The binder covers a patch of a bacterial DUF2493 domain-containing protein where a long loop runs into a helix. The patch offers exposed arginines and tyrosines, bordered by leucines and acidic side chains.

Target sequence: MRVAIVGSRDRKDREAVAAAVRALPSGTVVVSGGCDGPDIWAAETARECGLEVVEHLPDLTGCRRRHEYTEAYYARNRVVAADCDQMIAFVNQARKGGTEYTIKQALKAGKPVQIM

Starting antibody Fv: VH: DVQLQESGPSLVKPSQTLSLTCSVTGDSVDEGYWSWIRKFPGNRLEYMGYVNYDGNTKYNPSLKSRISITRDTSKNQYYLDLNSVTTEDTATYYCANNNFEYWGQGTLVTVSA VL: DIVLTQSPATLSVTPGNSVSLSCRASQSVSNKLHWYQQKSHESPRLLIKAASERASGIPSRFSGSGSGTDFTLSINSVETEDFGMYFCQQSYRQPVTFGGGTKLEIK

Folding the sequences together gives this model.
Amino acid sequence: MRVAIVGSRDRKDREAVAAAVRALPSGTVVVSGGCDGPDIWAAETARECGLEVVEHLPDLTGCRRRHEYTEAYYARNRVVAADCDQMIAFVNQARKGGTEYTIKQALKAGKPVQIM
Amino acid sequence: DVQLQESGPSLVKPSQTLSLTCSVTGDSVDEGYWSWIRKFPGNRLEYMGYVNYDGNTKYNPSLKSRISITRDTSKNQYYLDLNSVTTEDTATYYCANNNFEYWGQGTLVTVSA
Amino acid sequence: DIVLTQSPATLSVTPGNSVSLSCRASQSVSNKLHWYQQKSHESPRLLIKAASERASGIPSRFSGSGSGTDFTLSINSVETEDFGMYFCQQSYRQPVTFGGGTKLEIK
């Protein structure tokens, strides 16, 4: 089973992310977007637990303008949502940003999302 | 058309703060990622960090408590401050965009008593 | 940190001959490996981005190949203007790192 762990870099609760990863069954593949915050914390904890980690990083090659970076990050988020069977999302208070986009992509594909 | 130019002192005393300015023309520091890189004697390149279009920074952990990168969008400039320098910080300092397609000419900074 | 190991450290070549420069990463960097030329007293110049894509204005005698951990910069029919330092750089994971360089010199 492939579980995506995503979240806002505004989150400070590293231990909450680690606890969520430690609760995953053995043999789970953790899918990560590689962003600062929950994405990296989840990947680190998953490796410590002996879980396989698959990271999808944005392709920033050739980007110069803000909107090109935005598009590259969104494309990466679509890959993360597509590559998982379910998602755990560590959201910010404002419920805004790239994490919300990724949640929407997973929900549109009929995948369960746990909001943290 | 993008041009970057470093400016600042060429000599800094140990324990002082090294402060450099990168002036950008042909593009906006409010777009993309803007980096500092240095080259030590012996041709070793070290990435120092960036400031991006959201004002966010990321620094090489080797420099973490000593480095600050800031920007002034009204002047279209961004800056490097490196605190508590030693002679080991003697290097040629470059500013560059995040794709490293455009580099400044570089400025040699010597740290010496 | 991802370590990039370039070999050889120095490569002597007669103009007109072809050469290959190696860059090996300590872990996979996908295709996020870039090549730069730096001549004496100049700033680095981007040659190849994303392992194989020539930057604007770079002559076709320069080409890049590889993915993952093993990358090659090839220079077909070296010209006298090609002598200098060559660096690889990865943008896969922070911090960005550079290889130690290969000096291309006249034989």

All structures and binding effects here are computed, not measured. H: and L: mark the binder's heavy and light chains, numbered sequentially along each, and target residues have no prefix. Each mutant is built on and compared with the baseline, the best design so far.

Does H:G32D/H:N56E/L:A55M make the association less stable? H:G32 in CDR-H1 grazes R64, R66 and Y69, H:N56 in CDR-H2 grazes R9, and L:A55 in CDR-L2 makes no lasting contact.

No, the predicted association becomes more stable, and this mutant becomes the baseline. H:D32 packs against R64 and Y69 and hydrogen bonds to Y69, while H:Y102 settles against R64. The other new residues add no clear contact. An acid filling space beside an arginine is a plausible cause, though the mutations are not tested separately.

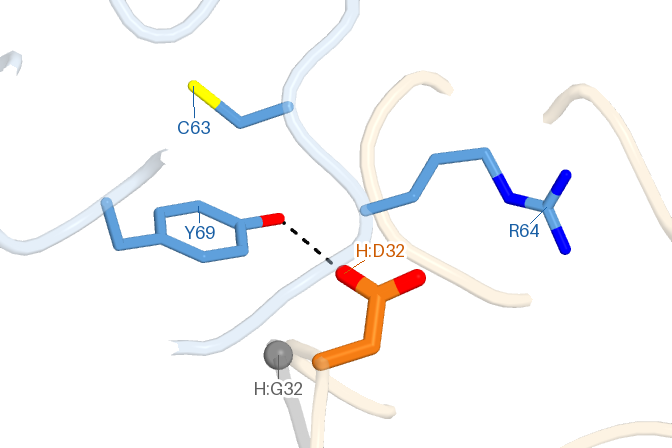
H:G32D beside C63, R64 and Y69, with the old side chain gray, the new one orange and target residues blue. Only one of the repeated predictions is pictured each time, with dashes for its possible hydrogen bonds; the description keeps to bonds found in a majority of the models.

Would H:D32M/H:N99Q/L:K32Y be a stronger or a weaker candidate? H:D32 holds R64 and Y69, H:N99 in CDR-H3 brushes the loop from L60 to C63, and L:K32 in CDR-L1 forms a salt bridge with D59.

Far weaker, by prediction. No reliable pose emerges, so the new contacts are unknown. Methionine cannot reproduce the aspartate's hydrogen bond, but the other mutations may share the blame.

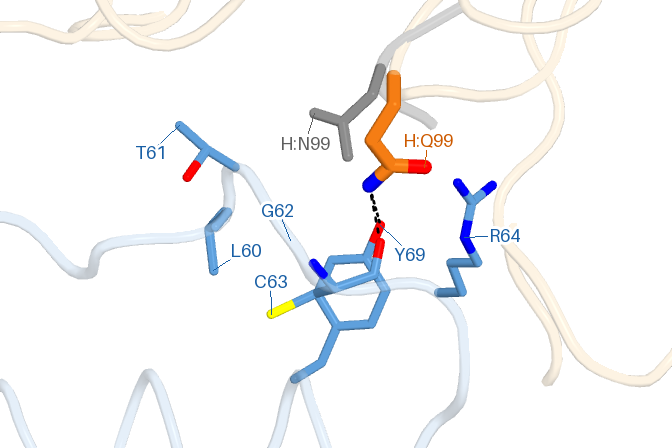
H:N99Q beside L60 to R64 and Y69.

Is H:D30G/H:Y33F/L:R93K a favourable change? In CDR-H1, H:D30 makes a backbone hydrogen bond with R66, and H:Y33 rests on Y69 and hydrogen bonds to Y73. L:R93 in CDR-L3 pairs with E55, near the like-charged R47.

No, it is predicted to be unfavourable. The glycine only skims R66, phenylalanine keeps Y69 but lacks the hydroxyl for Y73, and the shorter lysine loses E55. These polar losses may add up.

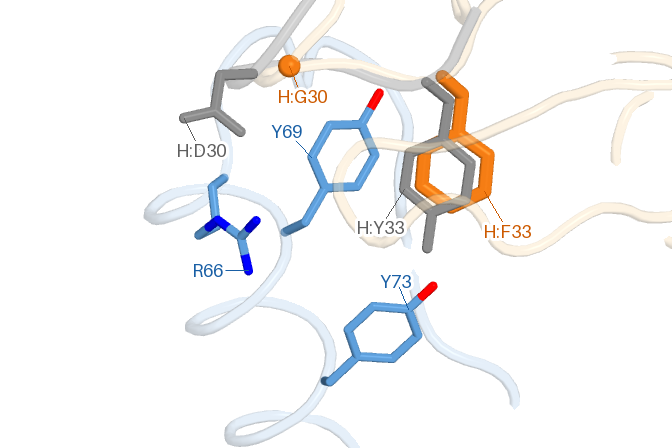
H:Y33F and H:D30G with R66, Y69 and Y73.

Is H:D27S/H:Y33D/L:Y92H likely to hurt the interaction? H:D27 in CDR-H1 forms salt bridges with R64 and R65, H:Y33 meets Y69 and Y73, and L:Y92 in CDR-L3 lies against L57.

Yes, the predicted harm is large, and the complex cannot be placed with confidence. One possible reason is that a short, charged aspartate poorly replaces a ring lying against Y69.

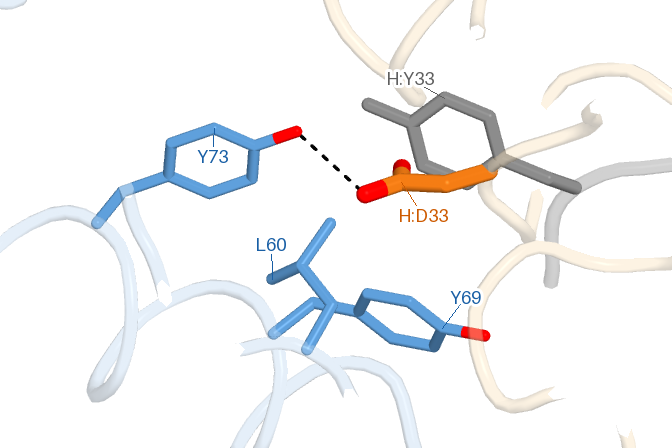
H:Y33D near L60, Y69 and Y73.

Is binding preserved in H:N98L/H:E101D? Both positions lie in CDR-H3, where H:N98 packs against and hydrogen bonds to Y69, and H:E101 just reaches R64.

Predicted binding is preserved and improved, making this the new baseline. H:L98 packs against both L60 and Y69, and H:D101 lies against R64. H:N99 gains a hydrogen bond to the L60 backbone, and H:Y102 one to R64. Leucine plausibly suits these hydrophobic neighbours, though the aspartate may contribute too.

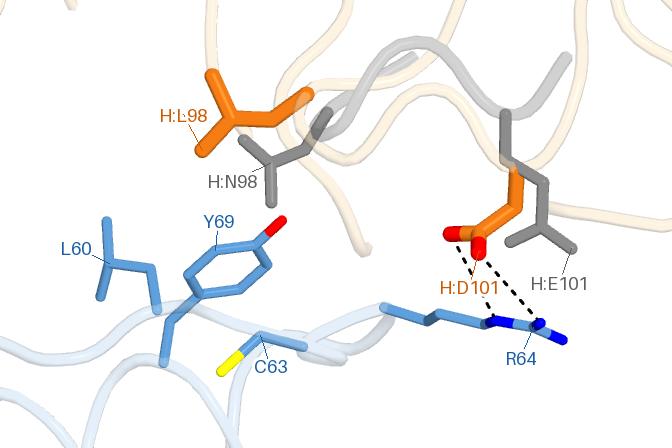
H:N98L and H:E101D with L60, C63, R64 and Y69.

Does H:D27E/H:Y53S/H:N97S destabilize the association? H:D27 now pairs with R65, and H:N97 in CDR-H3 grazes R64. H:Y53 in CDR-H2 lies against R66 and Y69, with a backbone hydrogen bond to R66.

Yes, the modelled association is much less stable, with no dependable pose. Serine is too small to cover the helix as tyrosine does, which may be the main cost.

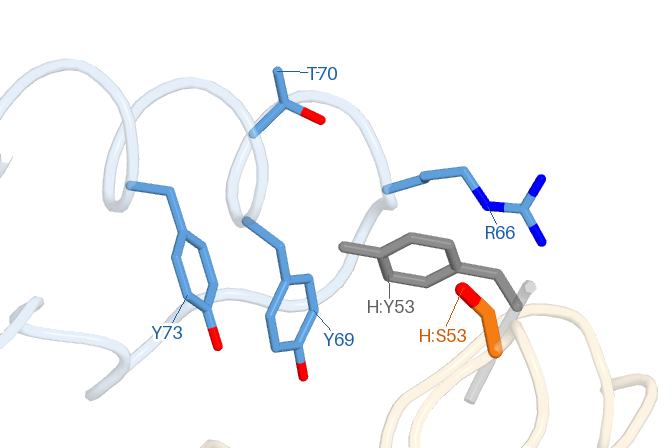
H:Y53S facing R66, Y69, T70 and Y73.

Would H:D27V/H:Y33F/H:Y53R make a stronger or a weaker candidate? It replaces the aspartate paired with R65, the tyrosine meeting Y69 and Y73, and the tyrosine covering R66 and Y69.

Much weaker, the prediction suggests, and the binding arrangement is uncertain. Arginine would bring positive charge beside R66. Both failures involving H:Y53 are consistent with a need for its ring, although neither isolates it.

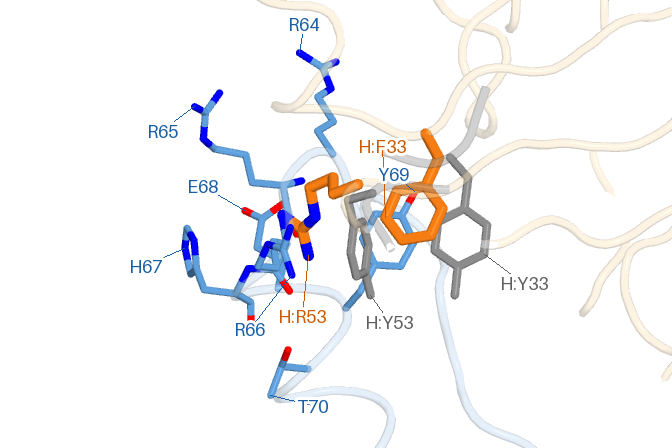
H:Y53R and H:Y33F laid onto the earlier design's pose, beside R64 to T70.

Is L:S30K/L:K32A favourable for binding? In CDR-L1, L:S30 has no steady partner, while L:K32 packs against D59 and forms a salt bridge with it.

It is predicted to be neutral, and the baseline stays. Neither new residue holds the target. The D59 salt bridge therefore looks dispensable, perhaps because water competes well for charges at the edge of an interface.

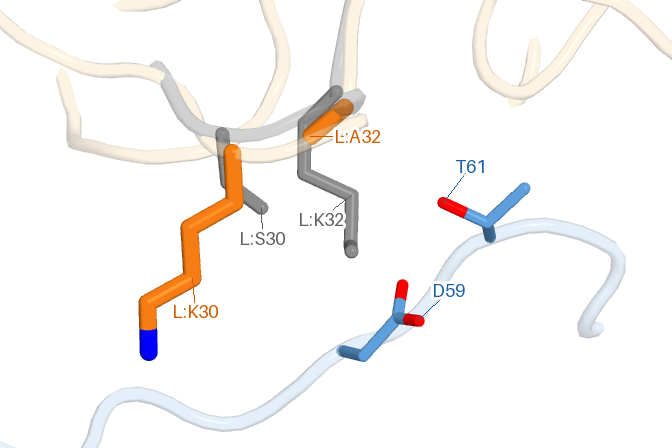
L:K32A and L:S30K near D59 and T61.

Is H:E31N/H:D54E/H:E56D likely to harm the interaction? H:E31 in CDR-H1 lies against R65 and bonds to the R66 backbone through both side chain and backbone. In CDR-H2, H:D54 pairs with R66, and H:E56 now pairs with R9.

No, the predicted interaction stays about the same. H:N31 keeps only the bond between backbones, the salt bridges vanish, and H:Y33 loses its bond to Y73. The contacts do not explain why this costs so little.

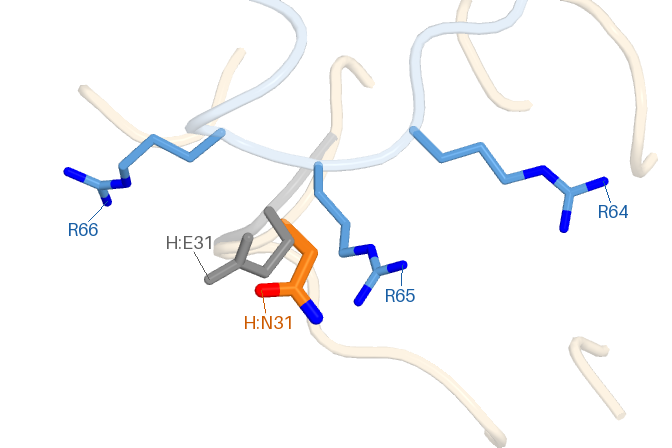
H:E31N beside R64, R65 and R66.

Does binding survive H:D27E/H:E56K/L:Y92L? The baseline residues pair with R65, pair with R9 and rest on L57, respectively.

Yes, predicted binding is essentially preserved. H:E27 only brushes R64 and H:K56 only brushes R9, while L:L92 still packs against L57. Even a charge reversal near R9 is tolerated, suggesting that these salt bridges contribute little.

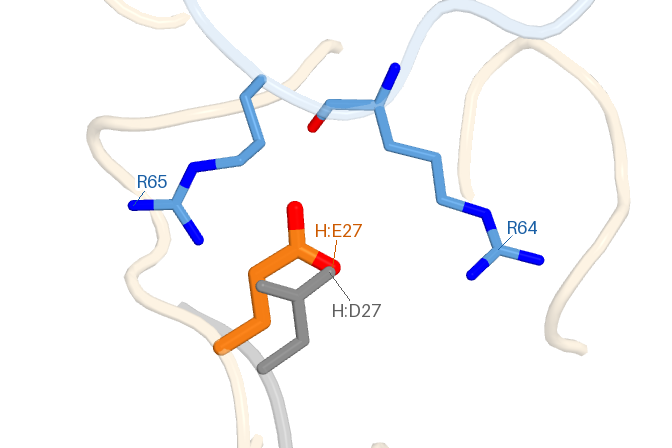
H:D27E near R64 and R65.

Does H:D27Y/H:L98Y/L:R93M make the complex less stable? H:D27 pairs with R65, H:L98 sits against L60 and Y69, and L:R93 pairs with E55 while touching L57.

Yes, predicted stability falls. H:Y27 bonds to the R64 backbone, H:Y98 retains the leucine's partners, and L:M93 only skims E55 and L57. New contacts from H:D30 to R66 and H:N99 to G62 do not compensate. Both mutants lacking L:R93 lose the E55 bridge and fare worse, hinting that it matters, though tyrosine's bulk at H:98 could also cost something.

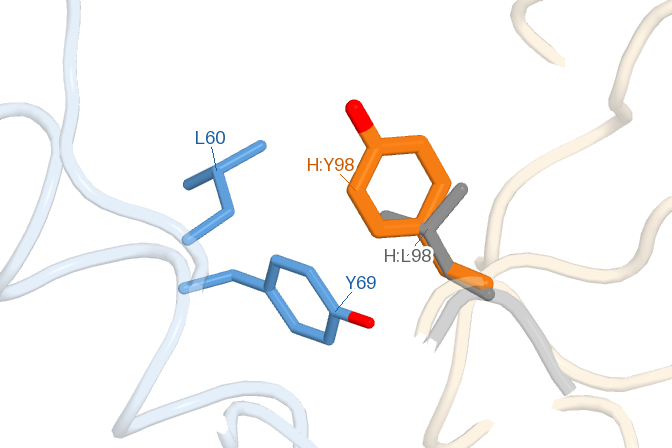
H:L98Y against L60 and Y69.

Would H:D27W/H:Y33M/H:Y102E be a stronger or a weaker candidate? H:D27 pairs with R65, H:Y33 engages Y69 and Y73, and H:Y102 in CDR-H3 packs against and hydrogen bonds to R64.

Neither, as predicted binding seems equivalent, so the baseline stands. H:W27 lies against R64 and R65 and bonds to the R64 backbone, H:M33 packs against both target tyrosines, and H:E102 forms a salt bridge with R64. Each may simply trade one useful interaction for another.

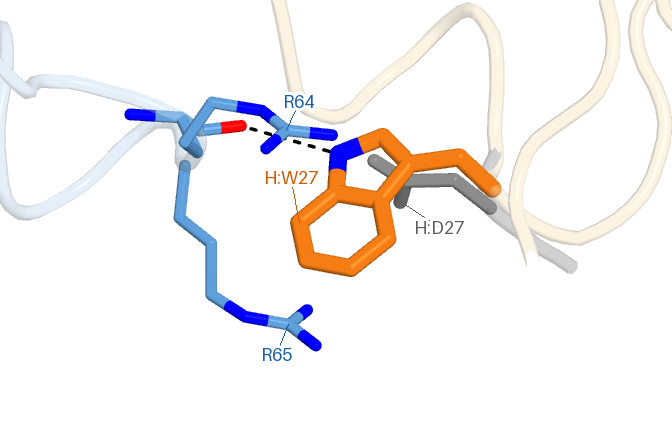
H:D27W beside R64 and R65.

Is H:Y33E/H:Y102H a change for the better? The first tyrosine rests on Y69 and bonds to Y73, and the second rests on and bonds to R64.

No, it is predicted to be highly unfavourable. H:E33 keeps the same kinds of contact, and H:H102 still touches R64 but loses the hydrogen bond. That alone hardly explains so large a drop. Both acids tried at H:33 appear in badly failing mutants, so burying a charge beside Y69 may be costly.

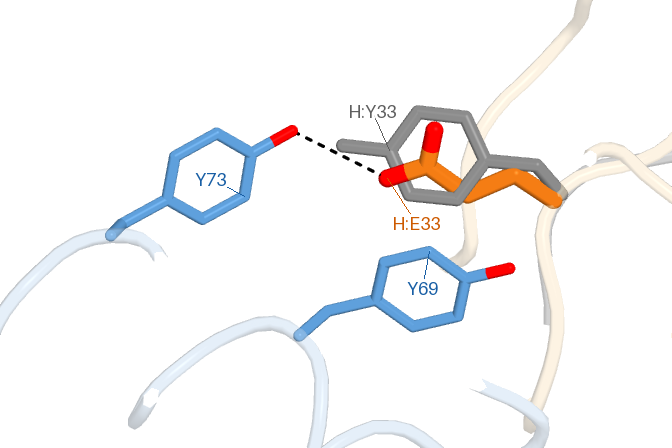
H:Y33E with Y69 and Y73.

Would L:S91G/L:Y92H hurt the interaction? In CDR-L3, L:S91 grazes T61 and L:Y92 leans on L57.

No, the modelled interaction is about the same. The glycine makes no lasting contact, and histidine still packs against L57. This position apparently accepts several sizeable side chains, which also makes L:Y92H an unlikely cause of the earlier failure that included it.

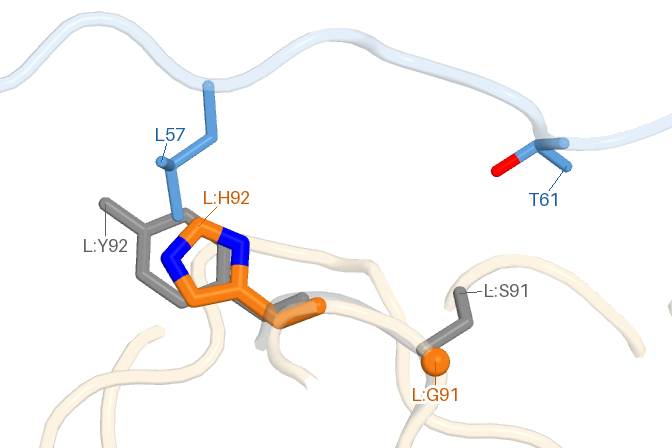
L:Y92H and L:S91G near L57 and T61.

Is binding retained in H:L98M/H:D101E? H:L98 packs against L60 and Y69, and H:D101 against R64.

Yes, predicted binding is essentially retained, and the baseline is unchanged. Methionine keeps Y69 but loses L60, while the glutamate only brushes G62 and R64. Since restoring H:E101 costs little here, the earlier gain more likely comes from a hydrophobic side chain at H:98.

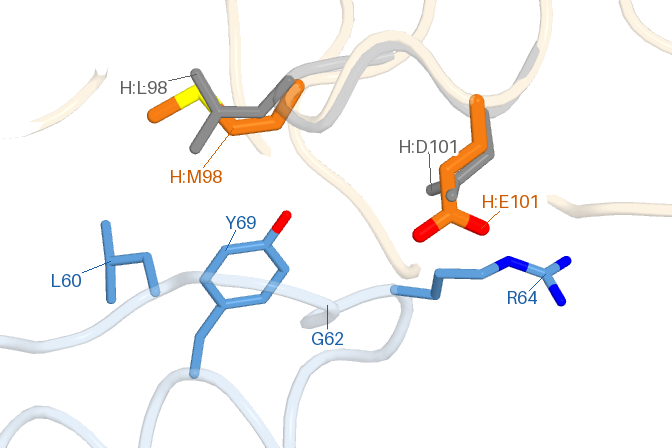
H:L98M and H:D101E with L60, G62, R64 and Y69.

Does H:V29I/L:L33V/L:V96Y make the association less stable? These positions lie in CDR-H1, CDR-L1 and CDR-L3, and none has a steady contact with the target.

No, the predicted association becomes more stable, and this mutant takes over as the baseline. The new residues also stay clear of the target, but H:D30 gains a salt bridge with R66. Altered packing within the antibody may position its loops better, although the contacts cannot say which mutation is responsible.

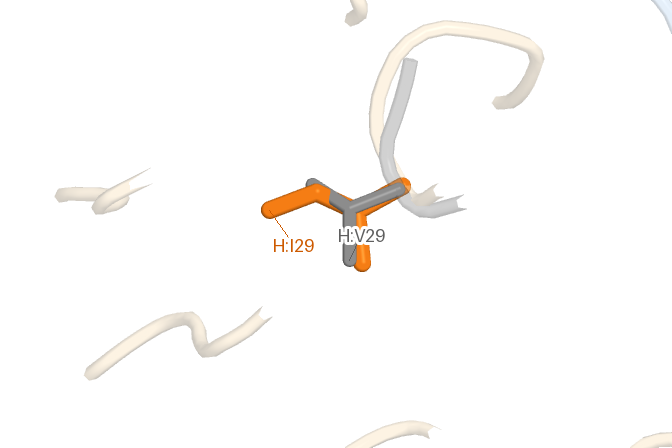
H:V29I, with no target residue close enough to be drawn.

Would H:D32W/L:Y92E be a stronger or a weaker candidate? H:D32 packs against R64 and Y69 and bonds to Y69, while L:Y92 covers L57.

Weaker, according to the prediction. Tryptophan lies against R64 and R65 but leaves Y69, and the glutamate scarcely reaches L57. H:N99 gains contacts with G62 and Y69, yet H:D27 loses a salt bridge to R64, H:D30 loses its bridge to R66, and H:E31 loses its side-chain bond to the R66 backbone. The bulky ring may be displacing CDR-H1.

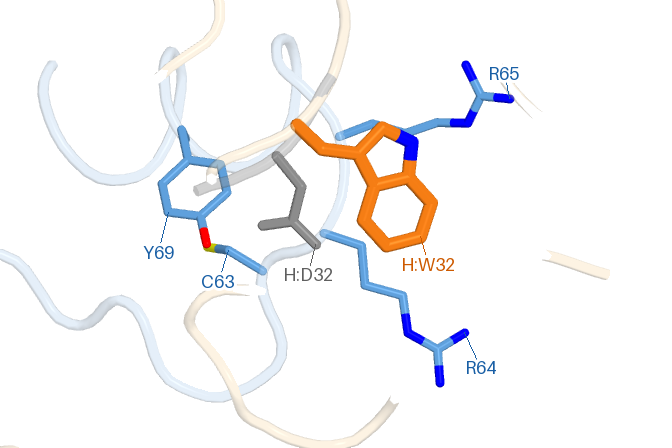
H:D32W among C63, R64, R65 and Y69.

Is H:D32G/H:N52H a favourable change? H:D32 holds R64 and Y69, whereas H:N52 in CDR-H2 has no steady target partner.

No, it is predicted to be very unfavourable. Glycine only grazes R64 and Y69, histidine finds no partner, and H:L98 loses L60. Returning to the starting glycine probably removes an anchor, though the histidine could also disturb neighbouring residues.

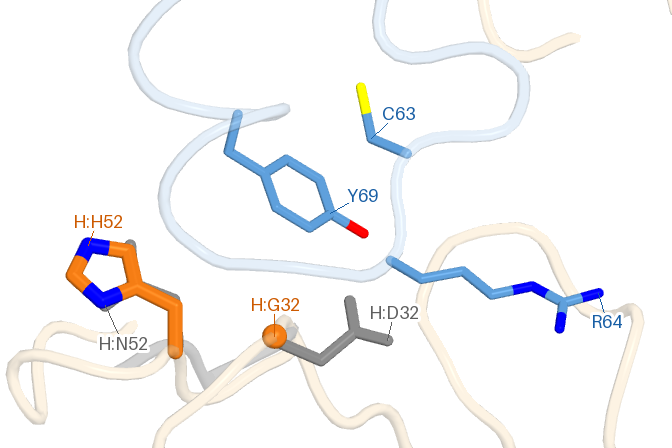
H:D32G and H:N52H, with C63, R64 and Y69.

The best design overall is the H:V29I/L:L33V/L:V96Y mutant, which also carries H:G32D/H:N56E/L:A55M and H:N98L/H:E101D. Its predicted binding is far better than the starting design's, and its interface is modelled with confidence.

Final antibody Fv: VH: DVQLQESGPSLVKPSQTLSLTCSVTGDSIDEDYWSWIRKFPGNRLEYMGYVNYDGETKYNPSLKSRISITRDTSKNQYYLDLNSVTTEDTATYYCANLNFDYWGQGTLVTVSA VL: DIVLTQSPATLSVTPGNSVSLSCRASQSVSNKVHWYQQKSHESPRLLIKAASERMSGIPSRFSGSGSGTDFTLSINSVETEDFGMYFCQQSYRQPYTFGGGTKLEIK

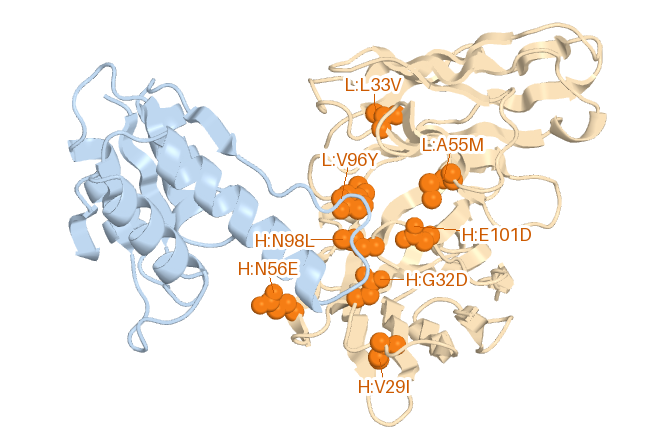
The final complex, with the target pale blue, the binder pale orange and side chains that differ from the start as orange spheres.

The predictions favour a heavy-chain grip on Y69 and the arginines R64 to R66, though every inference rests on combined mutations. They favour aspartate at H:32, meeting R64 and Y69, and leucine or methionine at H:98, against Y69. H:33 does best with tyrosine or methionine covering the helix, and H:53 with tyrosine across R66 and Y69. Tyrosine or glutamate at H:102 supplies a polar partner for R64. In the light chain, arginine at L:93 appears useful for reaching E55, and tyrosine, leucine or histidine at L:92 can cover L57.

There is more freedom at H:27 and in the salt bridges to R9 and D59, and residues outside the interface are worth varying. The predictions argue against glycine or large hydrophobic residues at H:32, acids at H:33, and serine or arginine at H:53.